Interviewer: Which surface does this nanobody cover? The target is an ABM domain-containing protein from a Vulcanimicrobiota bacterium, possibly a single domain of it.

Target: MVEVFYRYRVHPQQAAAFEHAFGPNGPFAKLFNTHPGYRRTRLFRHRGEEDVYLSIDVWESKSDWDAFRAAHAERYAQLDRELHLLYLEEYLLGFFEGDEEYHVSFEASV

Starting nanobody: QVQLVESGGGLVQAGGSLRLSCAASRRFFSRLAVAWFRQAPGKEREFVAKIGSNGRFTTYGDSVKGRFTISRDNAEYLVYLQMDSLKPEDTAVYYCAAGYPRSASDSEKSYAYWGQGTQVTVSS

Structure prediction before any mutation:
């Protein structure tokens, strides 16, 4: 399983619209959900920095995420273009793996 | 509107180096991912390289990996393509393209803004 992490900074006046659009019931999640390997989206607001959000898109594998982007590049780009004004900053933090397996195994890196 | 202007193209001998530049309008530069594509005569447009809006997460086409380097200077609103160990097969028109970061990929359909292109010719 792969998790794609994004950090956002959002103007407070746009917070409700941002939370809907980038949350689990928004248009990004609905588009992702048309593909077999999409699992879910989670959206979190930072406790201490109220204009900061963390978004996590969960996919079965990196290959599923790549296949979605290849198959729907134009539709995804159009949606991104429509919704990018809802945030001030967007920052891809990276790709994270194996959160369930890290709970049951000892690894020096965890 | 976002305007993209490529420069630095020209004629170079095989084994040589060339550096392309892409200048973008200041309004959206730091919010956009940037990619280079190329098109040789009679061929489809081919992905060359991509860089994220913050300068992280670079991706390269298989045919240029290890020889080309994409970088950006957000303070100067520039993206660079350093091309080393050039081959005659690298001869093409090179296009700078910009798109929104979440959806930017190796597909040309991910990119909303395009430059006019700059010719690179590699002679043997």
């Amino acid at each position: 399983m792969v998790e794609v992490f994004y950090r956002y900074r959002v103007h407070p006046q746009q917070a409700a619209a941002f939370e809907h659009a980038f949350g689990p019931n928004g248009p990004f999640a609905k588009l992702f959900n048309t593909h077999p390997g999409y699992r879910r989206t989670r959206l979190f607001r930072h406790r201490g920095e109220e204009d900061v959000y963390l978004s996590i898109d969960v996919w079965e594998s990196k290959s599923d995420w790549d296949a979605f982007r290849a198959a729907h590049a134009e539709r995804y780009a159009q949606l991104d273009r429509e919704l990018h004004l809802l945030y001030l900053e967007e920052y891809l933090l990276g790709f994270f793996e194996g959160d369930e397996e890290y709970h049951v195994s000892f690894e020096a890196s965890v | 509107q976002v305007q993209l202007v490529e420069s630095g193209g020209g004629l170079v001998q095989a084994g040589g180096s060339l550096r392309l530049s892409c200048a973008a309008s200041r309004r959206f530069f730091s919010r956009l991912a940037v990619a280079w594509f190329r098109q040789a005569p009679g061929k489809e447009r081919e992905f060359v390289a991509k860089i994220g809006s913050n300068g992280r997460f670079t991706t390269y086409g298989d045919s240029v990996k290890g020889r080309f380097t994409i970088s950006r200077d957000n303070a100067e609103y520039l993206v660079y393509l350093q091309m080393d160990s050039l081959k005659p097969e690298d001869t093409a028109v090179y296009y700078c393209a910009a798109g929104y970061p979440r959806s930017a990929s190796d597909s040309e359909k991910s990119y909303a803004y395009w430059g006019q292109g700059t010719q690179v010719t590699v002679s043997s």

Designer: It covers a patch where helices meet strands. CDR3 lies along the target's helical stretch from Arg69 to His84 and reaches toward strand residues Tyr6, Tyr8 and Asp57, while CDR2 rests against target Tyr91 to Gly94. Numbering is sequential along each chain, not an antibody scheme. Every structure and binding effect here is computed, not measured.

Interviewer: True or false: relative to the starting design, N54Y/F57A is predicted to favor binding.

Designer: False; it strongly disfavors it. Binder Asn54 originally touches target Tyr91, and binder Phe57 covers Leu92, Leu93 and Gly94. The mutant has no reliable placement. Losing the ring over that greasy strand could be responsible, as could crowding by tyrosine.

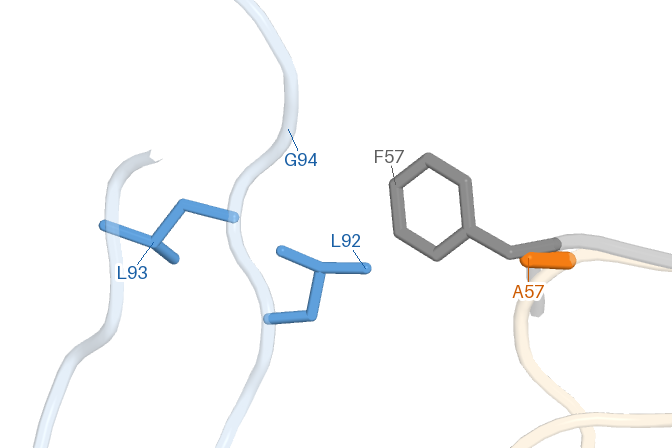
F57A beside target Leu92, Leu93 and Gly94, with the old side chain gray, the new one orange and target residues blue. Throughout, dashed lines are the polar contacts of just the one model drawn; the discussion ignores those that don't recur across predictions.

Interviewer: Tell me plainly whether S53N/Y100F helps or harms predicted binding.

Designer: It helps, and becomes the current lead. Binder Ser53 only grazes target Glu90, whereas the longer asparagine hydrogen-bonds to its backbone and touches Tyr91. Binder Phe100 keeps tyrosine's contacts with target Asp80, Arg81 and His84. The new bond is a plausible cause, though the swaps come together.

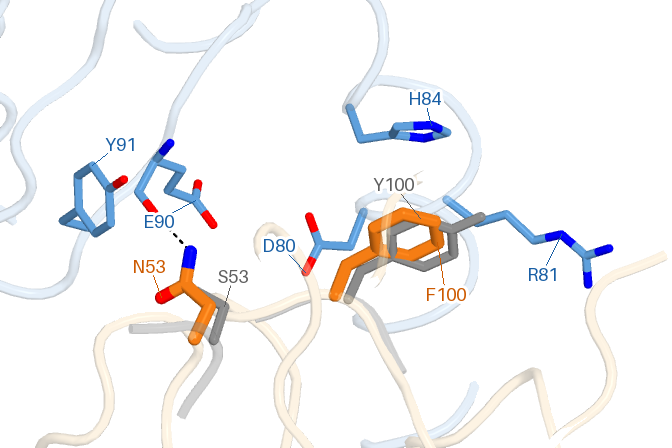
S53N/Y100F with target Asp80, Arg81, His84, Glu90 and Tyr91.

Interviewer: If we make F100G/S110G, do we lose predicted affinity?

Designer: Yes, it falls steeply, and no trustworthy complex emerges. Binder Phe100 loses the ring that lies against the target helix, while Ser110 only brushes target Ala73 and Ala77 to begin with. The glycines may also make CDR3 too flexible.

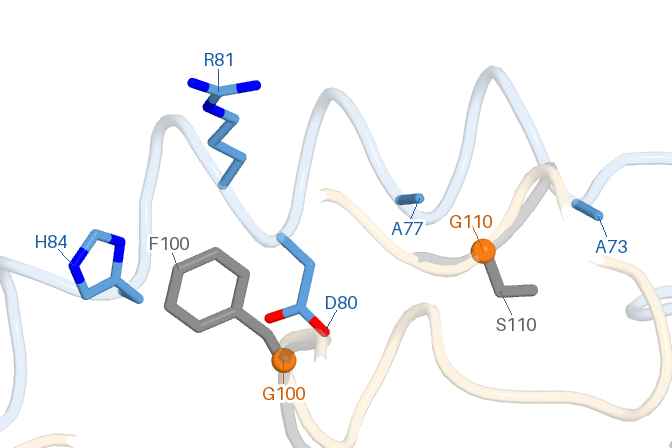
F100G/S110G laid onto the earlier pose, with target Ala73, Ala77, Asp80, Arg81 and His84.

Interviewer: Which direction does predicted affinity move with G52D/P101L?

Designer: Sharply upward, making this the current lead. Binder Pro101 skims target Asp80, Tyr87 and Glu90, but leucine nestles against Tyr6, Glu90, Tyr91 and Leu92, a largely hydrophobic site. Neither residue at binder position 52 makes steady contact, so I suspect leucine, without proof.

The interface also shifts. Binder Phe28 gains target Leu85, and binder Arg102 gains Phe22 and a hydrogen bond to Ser55. Binder Asn53 leaves Tyr91, and backbone hydrogen bonds disappear between binder Arg31 and target Leu88, and between Arg102 and Glu90.

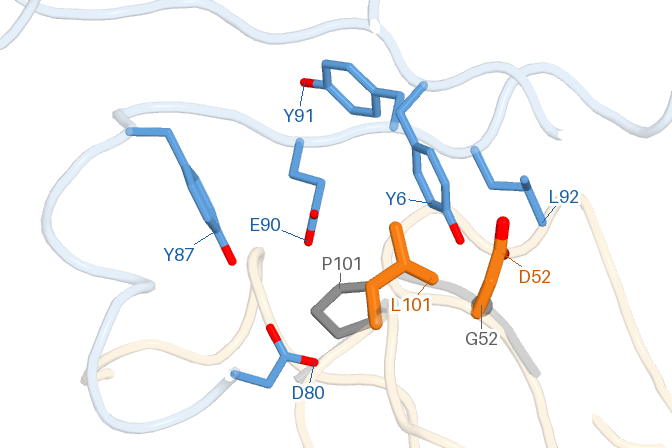
G52D/P101L with target Tyr6, Asp80, Tyr87, Glu90, Tyr91 and Leu92.

Interviewer: Say we engineer L101R/R102V into the current lead. Predicted gain, loss, or no real change?

Designer: A large loss, with no dependable pose. In the lead, binder Arg102 lies among target Tyr6, Phe22, Phe28 and Tyr76, hydrogen-bonds to Tyr8 and Ser55, and forms salt bridges with Asp57 and Glu90. Valine has neither that reach nor that charge, and arginine at 101 probably suits leucine's hydrophobic site poorly.

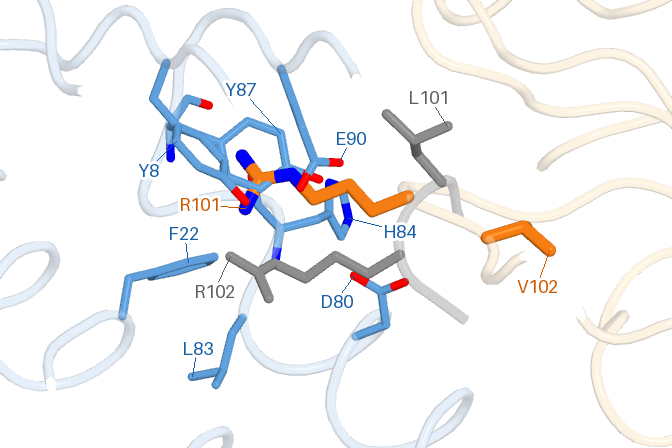
L101R/R102V laid onto the earlier pose, with target Tyr8, Phe22, Asp80, His84, Tyr87 and Glu90.

Interviewer: I'd welcome your opinion on whether F28S/N53K pushes predicted affinity up or down.

Designer: Far down. Binder Phe28, in CDR1, rests on target His84 and Leu85, and serine holds neither. Lysine at binder position 53 keeps the bond to Glu90's backbone and adds contact with that residue, while binder Ala112 loses target Arg81. The missing ring is my likelier explanation.

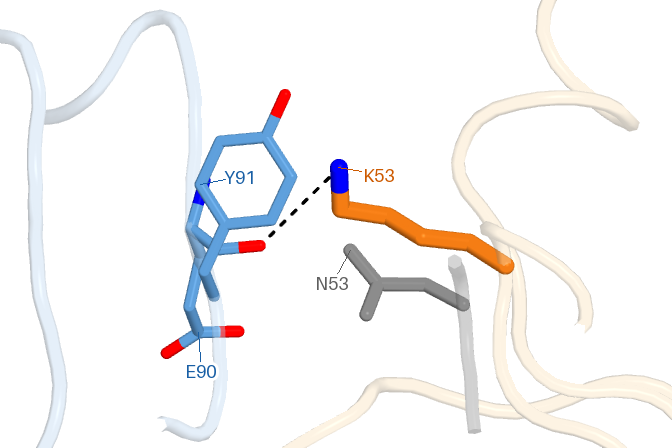
N53K with target Glu90 and Tyr91.

Interviewer: True or false: F100Y/K109S would improve on the current lead's predicted binding.

Designer: False; it is essentially unaffected, so the lead stays. Binder Tyr100 keeps the ring contacts and adds a hydrogen bond to target His84, which binder Arg31 now also leans against. Binder Ser109 touches target Glu74, as lysine does, plus Ala73. Lysine's charge appears dispensable here.

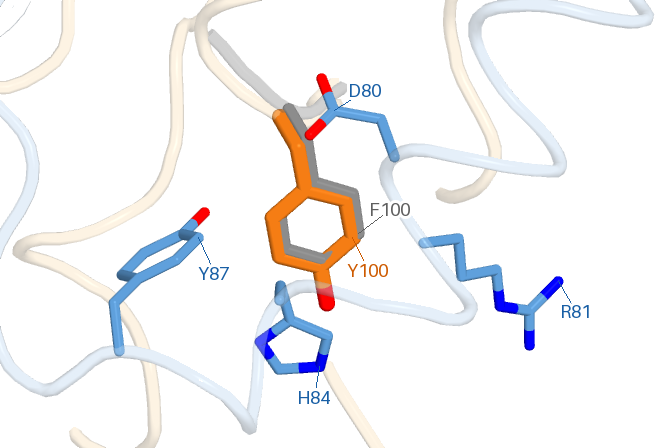
F100Y with target Asp80, Arg81, His84 and Tyr87.

Interviewer: Does R102L/S110A help or harm in the predictions?

Designer: It harms severely, leaving no convincing placement. Leucine at binder position 102 might suit the target's aromatic rings, but it cannot pair with Asp57 or Glu90. That seems more serious than removing binder Ser110's hydroxyl at the rim.

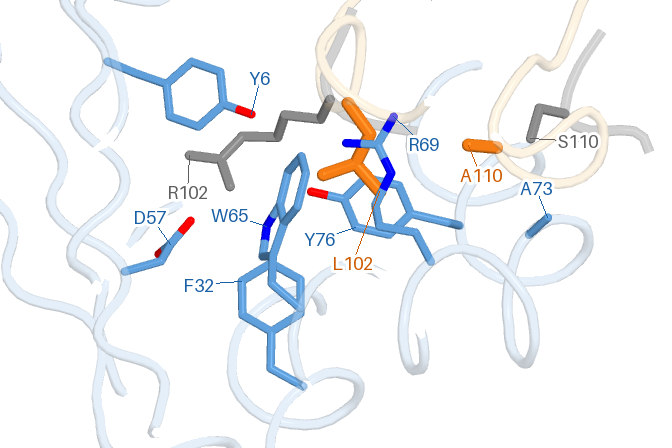
R102L/S110A with target Tyr6, Phe32, Asp57, Arg69, Ala73 and Tyr76.

Interviewer: With R31I/F100T, should we expect to lose affinity?

Designer: Yes, a great deal is predicted to go. Binder Arg31 hydrogen-bonds to target His84's side chain and the backbones of His84 and Tyr87; isoleucine touches both residues but cannot make those bonds. Binder Thr100 bonds to target Asp80 and keeps His84, yet loses Arg81. Either swap could be costly.

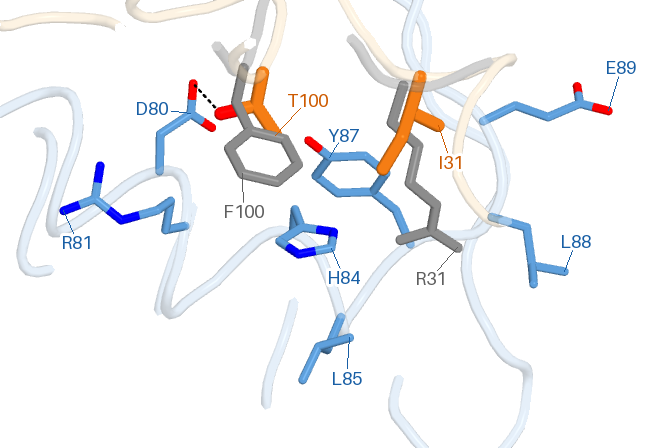
R31I/F100T with target Asp80, Arg81, His84, Leu85 and Tyr87.

Interviewer: Which way does R56I/R102H move the computed affinity?

Designer: Plainly downward. Binder Arg56 only skims target Leu92 and Leu93, and isoleucine makes no lasting contact. Binder His102 sits among target Tyr6, Phe32, Tyr76 and Glu90, keeps the backbone bonds to Tyr76 and Asp80, and adds a bond to Tyr76. But the salt bridges and the bonds to Tyr8 and Ser55 vanish. That probably outweighs any relief from binder Lys50 no longer sitting near the like-charged target Arg69.

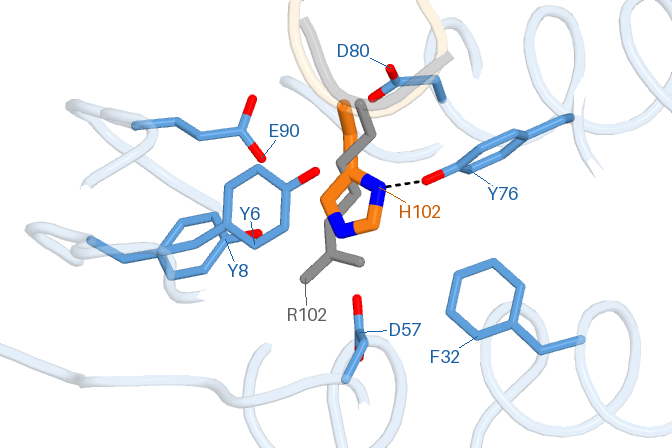
R102H with target Tyr6, Tyr8, Phe32, Asp57, Tyr76, Asp80 and Glu90.

Interviewer: Suppose we introduce F57I/S110Q. Is the forecast gain, loss, or no real change?

Designer: A heavy loss, and the pose becomes uncertain. Isoleucine is hydrophobic but lacks the flat face that binder Phe57 lays over target Leu92 to Gly94. Glutamine at binder position 110 might also crowd target Ala73 and Ala77.

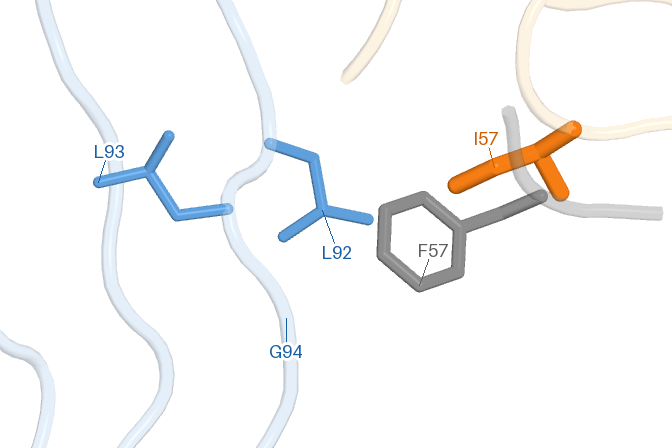
F57I with target Leu92, Leu93 and Gly94.

Interviewer: In your view, does R31Q/S103R push modelled affinity up or down?

Designer: Steeply down, with no credible complex. Binder Ser103 fits against target Tyr76, Ala77 and Asp80, bonding to Asp80 through both side chain and backbone. Arginine may be too large there, and glutamine may fall short of binder Arg31's bonds to His84 and Tyr87.

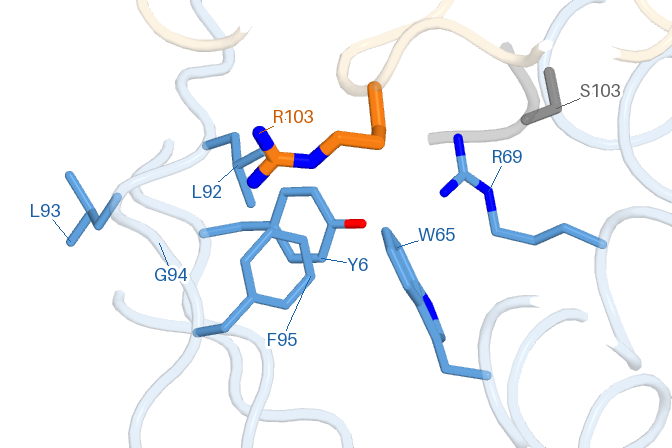
S103R laid onto the earlier pose, with target Tyr6, Trp65, Arg69 and Leu92 to Phe95.

Interviewer: True or false: the predictions favor N53S/F100Y over the current lead.

Designer: False; they strongly disfavor it. Binder Ser53 loses asparagine's bond to target Glu90's backbone, while Tyr100 still covers Asp80, Arg81 and His84. Since F100Y is tolerated alongside K109S, the evidence points toward position 53, although Tyr100 also lacks its His84 hydrogen bond this time.

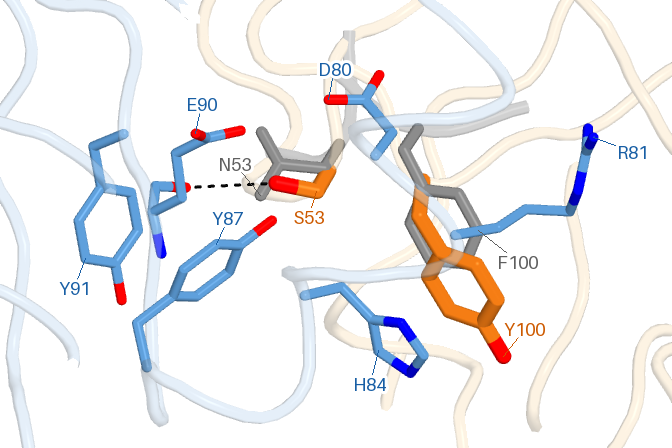
N53S/F100Y with target Asp80, Arg81, His84, Tyr87, Glu90 and Tyr91.

Interviewer: Plainly, is R102S/S103W expected to help or harm binding?

Designer: Harm, by a wide margin, and the binder finds no settled position. Serine is too short and lacks the charge for binder Arg102's salt bridges. Tryptophan probably overfills binder Ser103's place against the helix and cannot be expected to copy its hydroxyl bond to target Asp80.

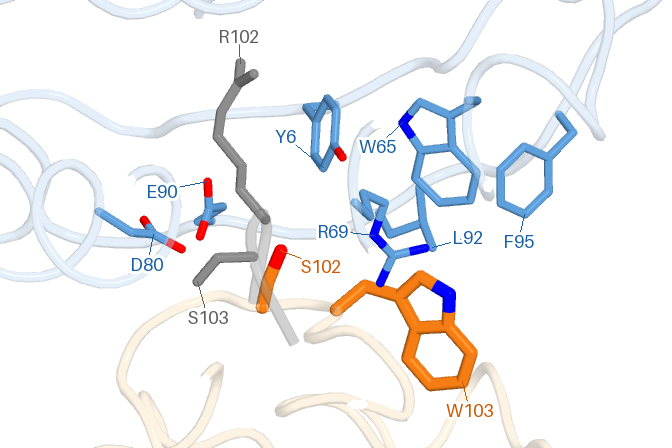
R102S/S103W laid onto the earlier pose, with target Tyr6, Trp65, Arg69, Asp80, Glu90, Leu92 and Phe95.

Interviewer: If we make F28Y/S107N, does predicted affinity drop?

Designer: No, it is kept, and the lead is unchanged. Binder Tyr28 covers target His84 and Leu85 as phenylalanine does, suggesting either ring serves. Binder Ser107 grazes target Ala73; asparagine contacts it more fully and bonds to Ala70's backbone, with no evident benefit.

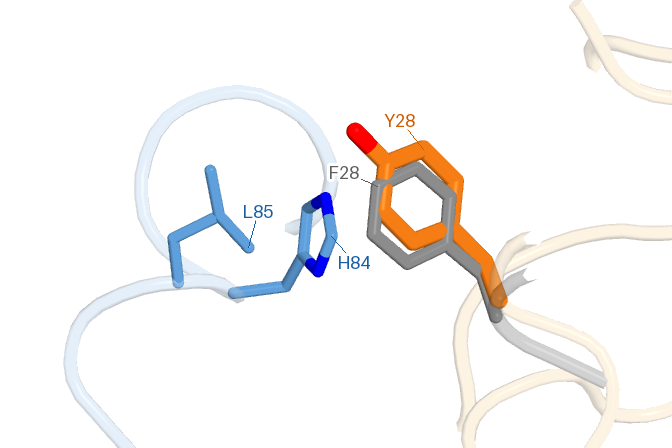
F28Y with target His84 and Leu85.

Interviewer: Where does predicted affinity go with N53L/Y113E?

Designer: A long way down, without a reliable pose. Leucine's side chain cannot replace binder Asn53's hydrogen bond to target Glu90. Binder Tyr113 has only slight contact with target Arg81, but glutamate could disturb the loop itself, so the cause remains open.

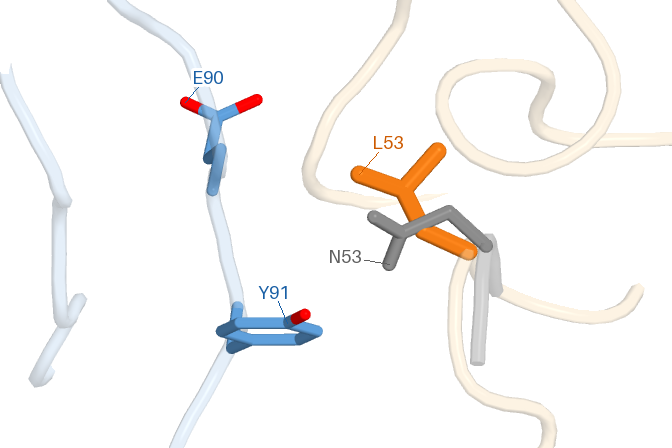
N53L laid onto the earlier pose, with target Glu90 and Tyr91.

Interviewer: Say we build in S110A/Y113F. Computed gain, loss, or no real change?

Designer: No real change, so neither swap is kept. Binder Ala110 brushes target Ala73 and Ala77 as serine does, Phe113 settles more firmly against target Arg81, and binder Arg31 adds contact with His84. Tolerance of alanine here suggests that R102L drives the loss in R102L/S110A.

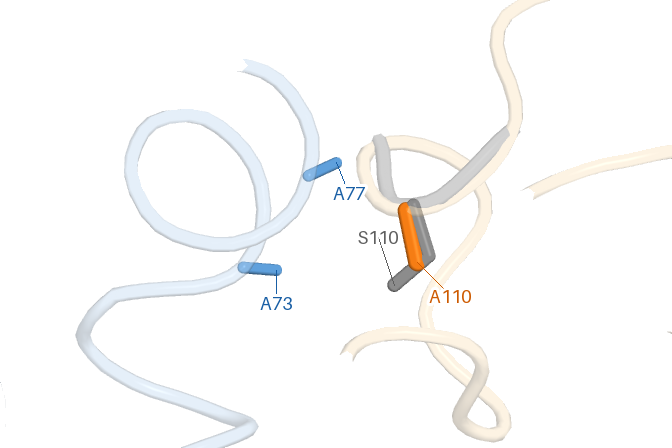
S110A with target Ala73 and Ala77.

Interviewer: What is your opinion of S107N/A112G: predicted affinity up or down?

Designer: Neither direction, it seems. Binder Asn107 again bonds to target Ala70's backbone and touches Ala73, while Gly112 gives up alanine's contact with target Arg81. These contacts may be minor, or their effects may cancel.

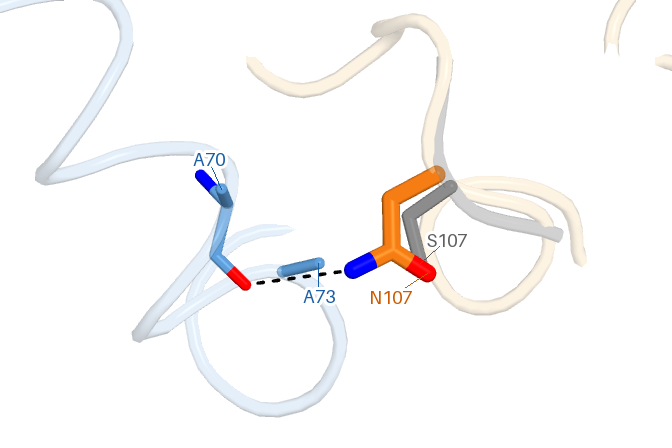
S107N with target Ala70 and Ala73.

Interviewer: Which design comes out best overall?

Designer: The one carrying G52D/S53N/Y100F/P101L. It has a confidently modelled interface and is predicted to bind far better than the start.

Final nanobody: QVQLVESGGGLVQAGGSLRLSCAASRRFFSRLAVAWFRQAPGKEREFVAKIDNNGRFTTYGDSVKGRFTISRDNAEYLVYLQMDSLKPEDTAVYYCAAGFLRSASDSEKSYAYWGQGTQVTVSS

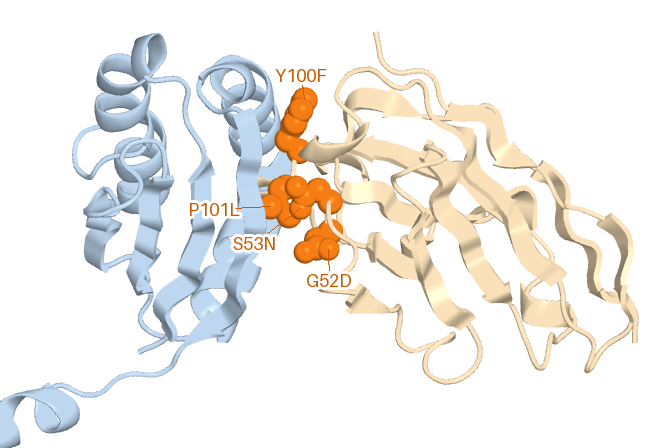
The whole final complex, with the target pale blue, the binder pale orange and side chains that differ from the start as orange spheres.

Interviewer: So what does this target want from a binder?

Designer: The predictions favor a CDR3 core with an aromatic ring at 100 against the target helix, leucine at 101 by target Tyr6 and Leu92, arginine at 102 reaching target Asp57 and Glu90, and a small serine at 103 bonding to target Asp80.

Around that core, they favor binder Asn53 bonding to target Glu90's backbone, Arg31 bonding to target His84 and Tyr87, an aromatic at 28 over target His84 and Leu85, and Phe57 over the target's Leu92 to Gly94 strand. Binder positions 107, 109, 110, 112 and 113 tolerate certain modest swaps, without predicted gain.

They argue against replacing Arg102, removing the rings at 28, 57 and 100, enlarging Ser103, or giving up the hydrogen bonds at 31 and 53. Because the swaps come in pairs, each single-position preference remains an inference.